The target was CsgE from Alcanivorax, a component of the machinery that assembles and exports curli fibers.

Target sequence: MWRAPRTALCITALFCLPPPATAQNEMDMGLVVDQTISPVGKRFYQQFSSERHYLFPDTPFTVAIYEQPSARSGSIITIKAFDTPLKRFVLSFAYHWDDDRVQALVRAVEIEVRRLKLNSLLVNNPDLAKDGY

The site combined a helix, running past target residues R101, A104, L105, A108, I111, E112 and R115, with a neighboring strand carrying K87, R88, F89 and V90. It offered hydrophobic surface bordered mostly by positive charges.

We began from this 85-residue minibinder: MELLLKNLTPEKFVEILQEKGIDAELHEDDDGEKFGDWILNKYFVNVDFEFEDGEWRAYIQDKEAISVEDIRRLFGEELVEVIGP

This is the structural model for those sequences.
Amino acid sequence: MWRAPRTALCITALFCLPPPATAQNEMDMGLVVDQTISPVGKRFYQQFSSERHYLFPDTPFTVAIYEQPSARSGSIITIKAFDTPLKRFVLSFAYHWDDDRVQALVRAVEIEVRRLKLNSLLVNNPDLAKDGY
Amino acid sequence: MELLLKNLTPEKFVEILQEKGIDAELHEDDDGEKFGDWILNKYFVNVDFEFEDGEWRAYIQDKEAISVEDIRRLFGEELVEVIGP
Repeated sequence: MWRAPRTALCITALFCLPPPATAQNEMDMGLVVDQTISPVGKRFYQQFSSERHYLFPDTPFTVAIYEQPSARSGSIITIKAFDTPLKRFVLSFAYHWDDDRVQALVRAVEIEVRRLKLNSLLVNNPDLAKDGY
Repeated sequence: MELLLKNLTPEKFVEILQEKGIDAELHEDDDGEKFGDWILNKYFVNVDFEFEDGEWRAYIQDKEAISVEDIRRLFGEELVEVIGP
């Protein structure tokens, strides 16, 4: 009785290549857009992004970090959402922020972004502006 | 929130915060405009300063993080007066 070598071919065909990429990152997940220039700006961007992912992993809001060089010994950082400035401060090239300071900034930014979104909804849906009892 | 600084400079405003153990800094931009930041109740507060008519004024946009009562506690009504929302 002959062996059925065709069985081995079927097994080989069962190894489909990886499943289609699931786009877990393309849902309305917020990004931190890096518009920094200097090495200290890049370090701040990475620290801010890391703390934001820790504190608000599911935030749907995109924020952007801009850097403007300043002649006064540092860079002015502006954080924007919806093209609206939310926070402004200075990073000197000798400065580092501890994690607690970065977290305070991340919280403040998230609160302000949520407020901007809520105000947008209230303009478009006036019934949301009334206090329900 | 708009504040009137009664015989008080932005430098002294920030110094008072620092003397109370608050993480506060004063900055200038290239136009010489003064602004600051501090941490209050784990919230990052921004303030902008403007010199007008011989007096300093301070503007704080963080309405949900800092109250009139917080300002009065930090500075007292002798140094800072709240003059606008």

It met the target with three strands and nearby loops. Every structure and every change in binding here was computed, and none was measured. Each round made one substitution in the binder and compared it with the best design so far, the reference.

We opened with G76P, which was predicted to perform on par with the reference. Neither glycine nor proline made steady contact with the target from this loop, so the interface had little to respond to. We kept the starting design.

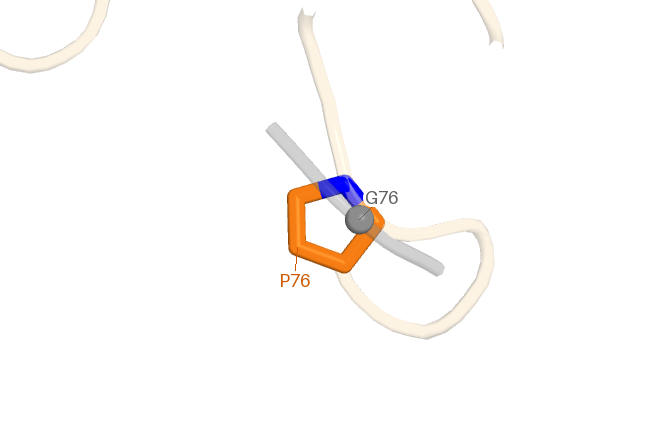
G76P, with no target residue near enough to draw; close-ups show the old side chain in gray, the new in orange and target residues in blue. Here and below, any dashes link polar atoms that lie close in one sampled model; the text goes by what most predictions agree on, which may be fewer bonds.

Y43E, set against the reference, came out weaker in the prediction. On the binder's fourth strand, tyrosine had rested on the target's A108 and I111 and hydrogen-bonded to E112. Glutamate held none of these, and binder F44 lost its backbone hydrogen bond to target K87. A charged group probably made a poor cover for that hydrophobic stretch of helix.

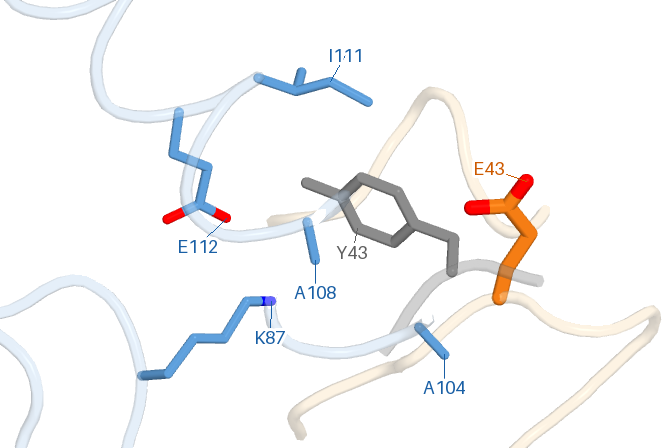
Y43E with target K87, A104, A108, I111 and E112.

With Y43K, the modelled complex was likely looser than with the reference. Lysine might have paired with target E112, but it found no steady partner, and the bond from binder F44 to K87 again disappeared. Since both charges fared worse, the likely loss was the ring's packing against the helix.

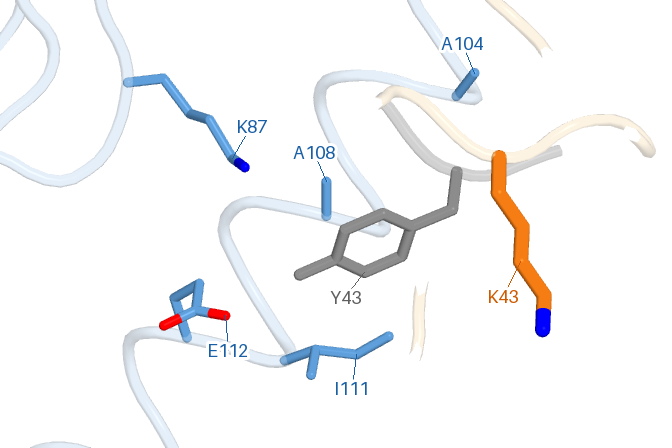
Y43K with target K87, A104, A108, I111 and E112.

I39Y was predicted to impair binding. Isoleucine, on the third strand, had sat against target A104, whereas tyrosine leaned on R101. Binder E25 lost its salt bridge to R101, Y43 left target I111, and F44 lost its bond to K87. The larger ring may have disturbed how the sheet lay on the helix.

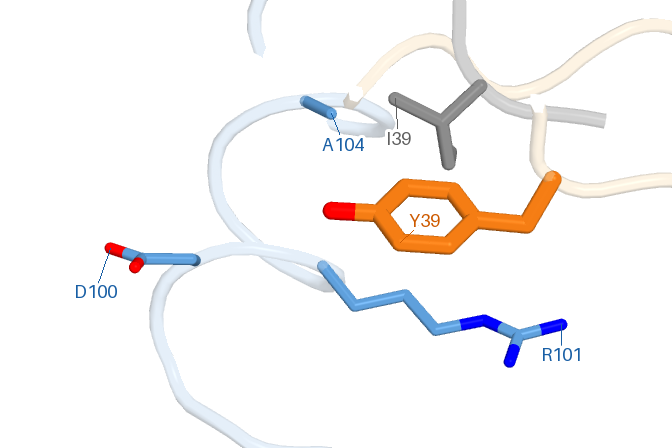
I39Y with target D100, R101 and A104.

My guess from the prediction was that H27I weakened binding greatly. Histidine, on the second strand, had lain against target V90. The variant could not be placed on the target with confidence, so there were no new contacts to explain the loss.

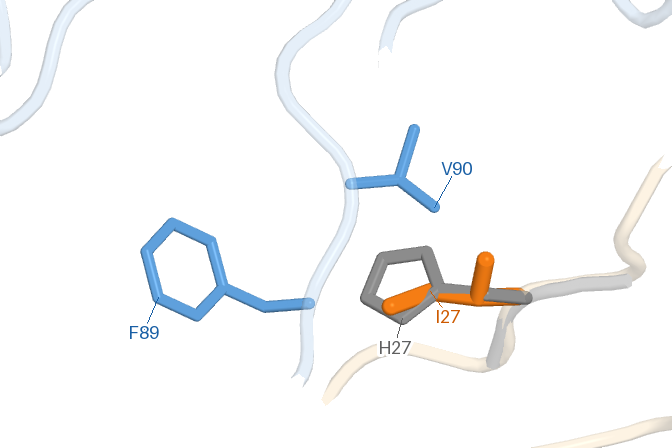
H27I, laid onto the earlier design's pose, with target F89 and V90.

With I39V in place, the target was predicted to be engaged better than by the reference. Valine still touched target A104, and binder F44 now both packed against A104 and formed a backbone-to-backbone hydrogen bond with it. Removing one carbon plausibly let the sheet settle closer to the helix. I39V became the reference.

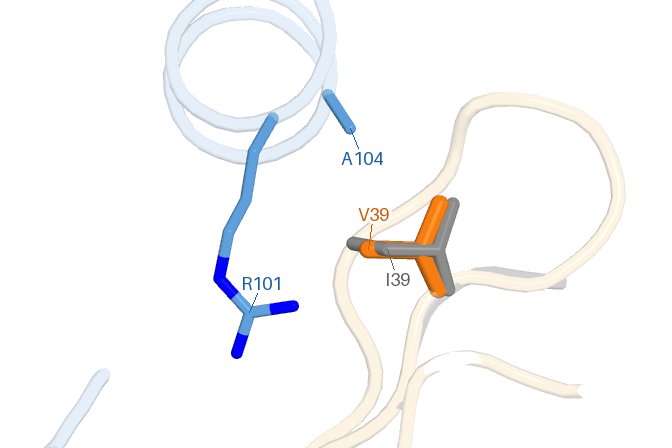
I39V with target R101 and A104.

The F44P variant was predicted to perform far worse than this reference. Phenylalanine, on the fourth strand, had nestled among the target's F89, W97, A104 and L105. Proline reached L105 and A108 but left the aromatic residues and the backbone bond with A104. It lacks both a long hydrophobic side chain and a backbone NH, and either could have mattered.

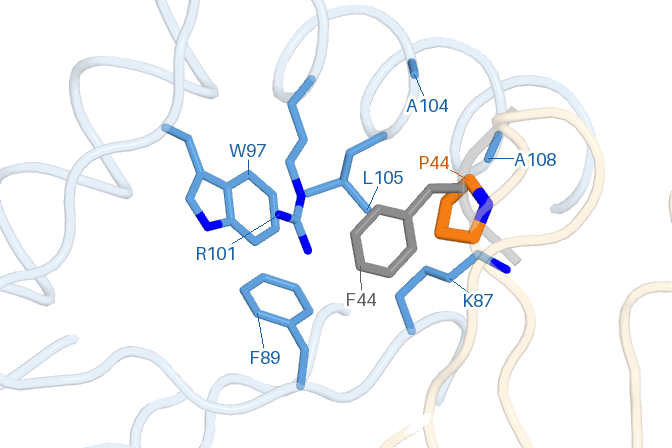
F44P with target K87, F89, W97, R101, A104, L105 and A108.

K63P, compared with the reference, was computed to bind more strongly. Lysine had no steady partner from this loop, while proline packed against target R115. Binder D62 also gained contact with E112, and V39 with R101. Proline may have steadied the loop while removing a positive charge near an arginine. The reference now carried I39V+K63P.

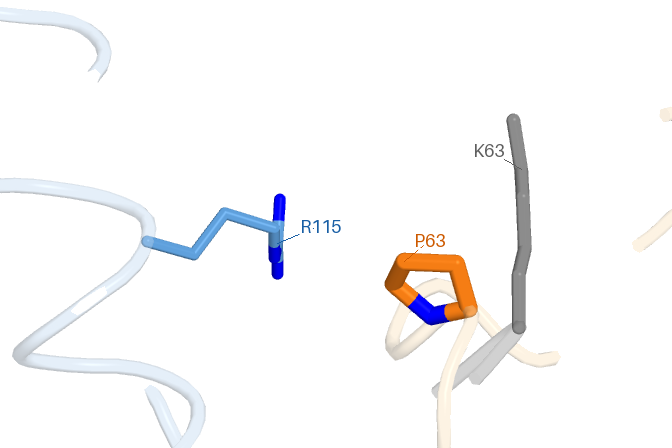
K63P with target R115.

Restoring isoleucine with V39I gave a modelled complex likely looser than the reference. Both side chains touched target R101 and A104, but the backbone bond between binder F44 and A104 vanished. This supported the idea that valine helped by making room for its neighbor.

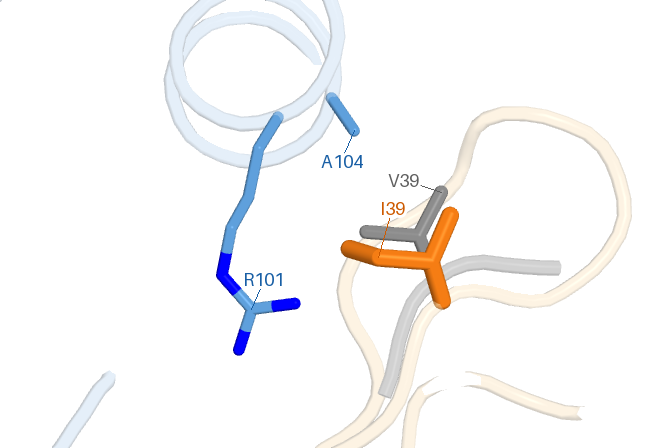
V39I with target R101 and A104.

N46S probably impaired binding, and by a large predicted margin. Asparagine, on the fourth strand, had lain against target K87 and hydrogen-bonded to the backbone of R88. Serine bonded to K87 instead, and binder Y43 slipped off A108. The shorter side chain apparently could not reach the target's backbone, and its new bond did not compensate.

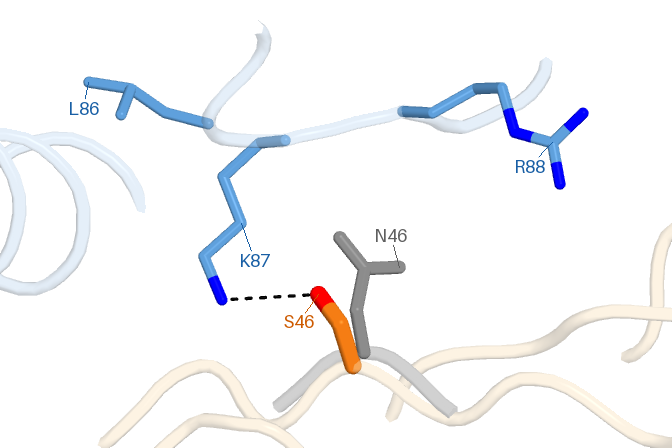
N46S with target L86, K87 and R88.

For H27Y, my reading of the model was that binding weakened sharply. Tyrosine kept histidine's contact with target V90 and added F89, while binder Y43 gained R107 and P63 lost R115. These shifts did not clearly explain so large a drop. Together with H27I, they suggested that hydrophobic contact alone was not enough here.

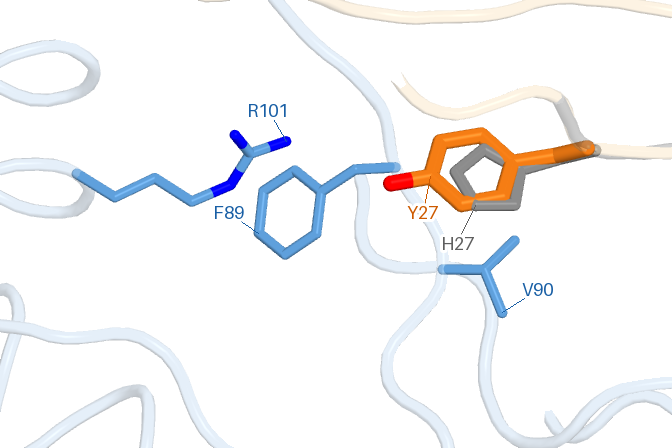
H27Y with target F89, V90 and R101.

With F44W, the target was engaged far worse in the prediction. Tryptophan touched the target's K87, F89, R101 and L105, but gave up W97, A104 and phenylalanine's backbone hydrogen bonds. Binder P63 also came off R115. The larger ring seemed unable to sit in the same pocket without displacing its surroundings.

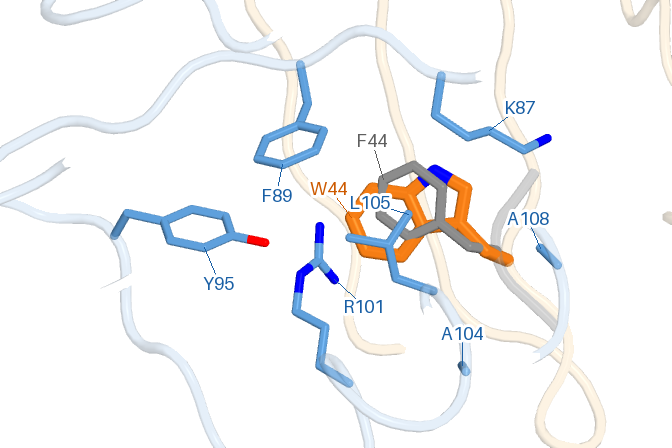
F44W with target K87, F89, Y95, R101, A104, L105 and A108.

The F35I variant was expected to perform much worse than the reference. From the third strand, phenylalanine had covered target R88 and F89, and isoleucine retained only R88. With nothing else changing, the lost contact between aromatic rings was the likeliest cause.

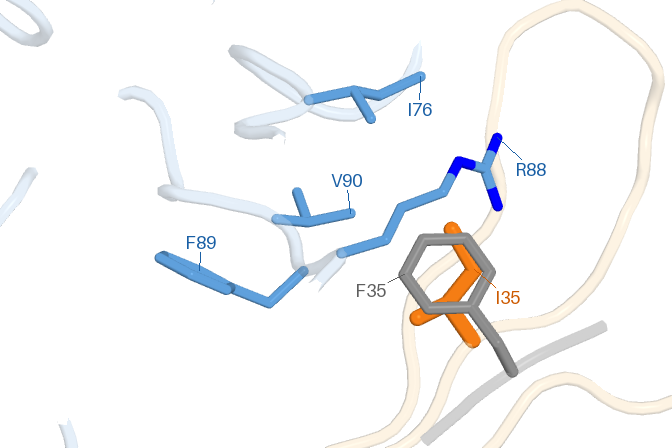
F35I with target I76, R88, F89 and V90.

D23E, next to the reference, was far weaker in the computation. This loop aspartate had held target R101 through a salt bridge and a backbone hydrogen bond. Glutamate made no steady contact, and binder D62 lost its salt bridge to K87. The charge was unchanged, so the extra length probably spoiled the geometry.

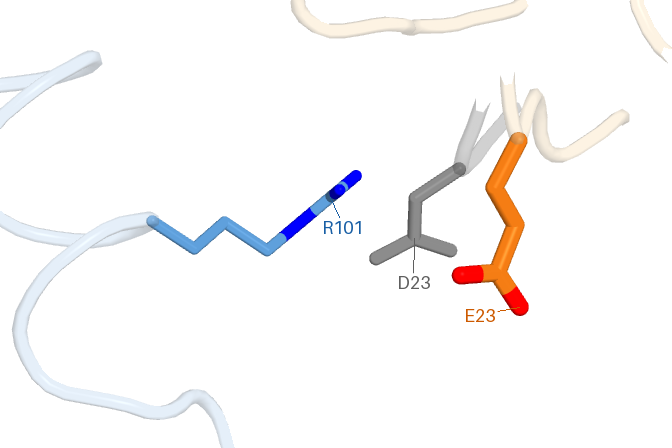
D23E with target R101.

The complex bearing F44L was predicted to be much looser. Leucine preserved the backbone bonds and the packing on target W97, A104 and L105, but missed F89, and binder P63 lost R115. Given the proline and tryptophan results, this pocket appeared to need phenylalanine's particular size and shape.

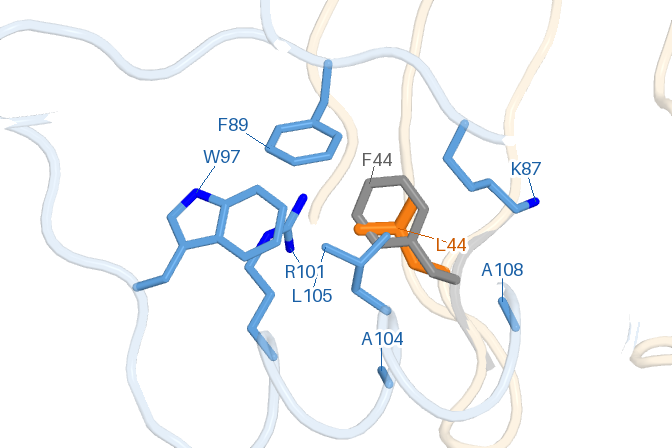
F44L with target K87, F89, W97, R101, A104, L105 and A108.

E25D was predicted to impair binding severely. In the reference, this second-strand glutamate only grazed target V90 and R101. Aspartate formed a salt bridge with R101, but binder D23 lost its own, D62 lost its bridge to K87, and P63 left R115. The new pairing may have come at the expense of a better one.

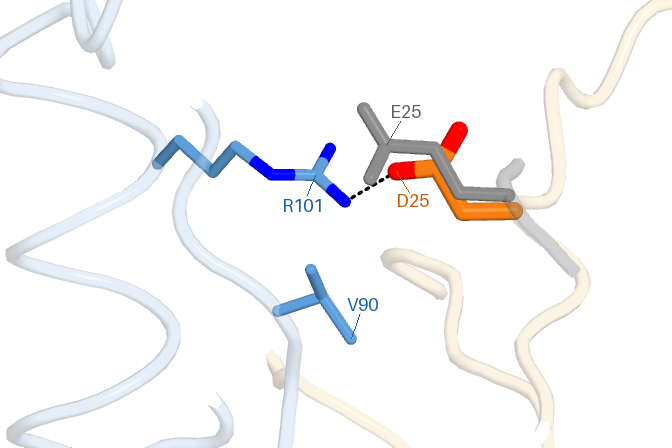
E25D with target V90 and R101.

Going by the prediction, V45D weakened binding a great deal. Valine, on the fourth strand, had only brushed target K87, and the variant gave no reliable bound arrangement. Contacts did not explain this, though aspartate is a poor strand former and may have unsettled the segment bearing binder F44 and N46.

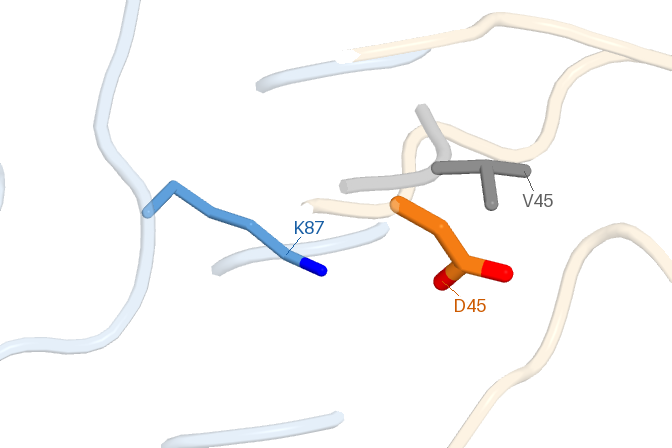
V45D with target K87.

With V39E in place, the target was predicted to be engaged far worse. Valine had fitted against target R101 and A104, whereas the glutamate variant yielded no trustworthy complex. A longer, charged side chain presumably suited this close approach poorly, even with an arginine nearby.

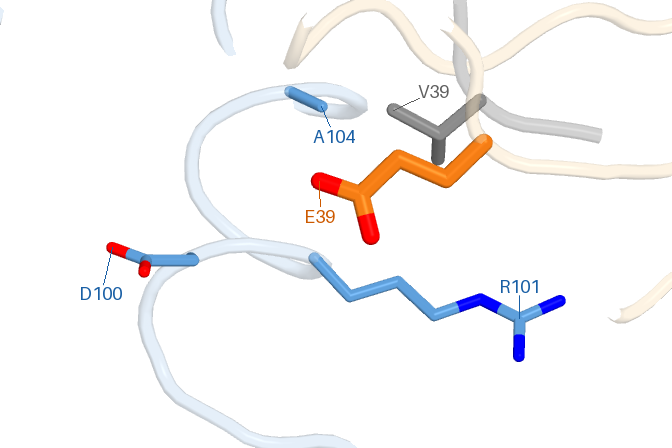
V39E with target D100, R101 and A104.

The best design overall was therefore I39V+K63P, with a confidently modelled interface and far better predicted binding than the start.

Final sequence: MELLLKNLTPEKFVEILQEKGIDAELHEDDDGEKFGDWVLNKYFVNVDFEFEDGEWRAYIQDPEAISVEDIRRLFGEELVEVIGP

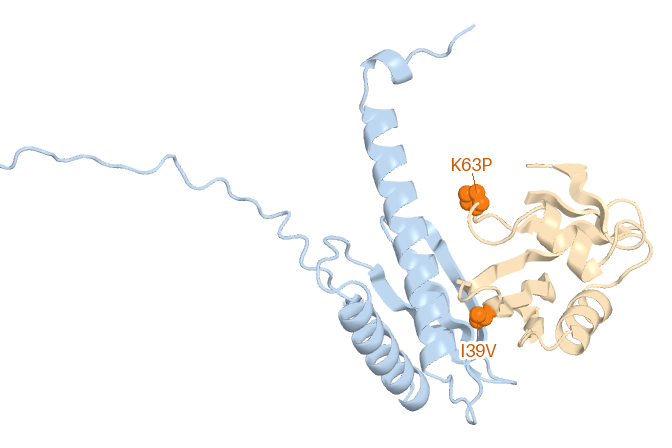
The whole final complex, with the target in pale blue, the binder in pale orange and the side chains that differ from the start as orange spheres.

So what did this target want? The predictions favored a closely fitted hydrophobic center: binder F44 among target F89, W97, A104 and L105, F35 over R88 and F89, and Y43 on A108 and I111. They favored a small valine at binder position 39, against A104, and proline at 63, against R115. Around that center they preferred binder H27 on V90, N46 reaching the backbone of R88, and the short D23 holding R101. Binder D37, D29, D48 and D62 also paired with the target's positive charges, although they were never varied.

The predictions argued against charge at binder positions 39, 43 and 45, extra bulk at 39, and reshaping the rings at 27, 35 and 44. They also disfavored swapping aspartate and glutamate at 23 or 25, where the same charge at a different reach was not an adequate replacement.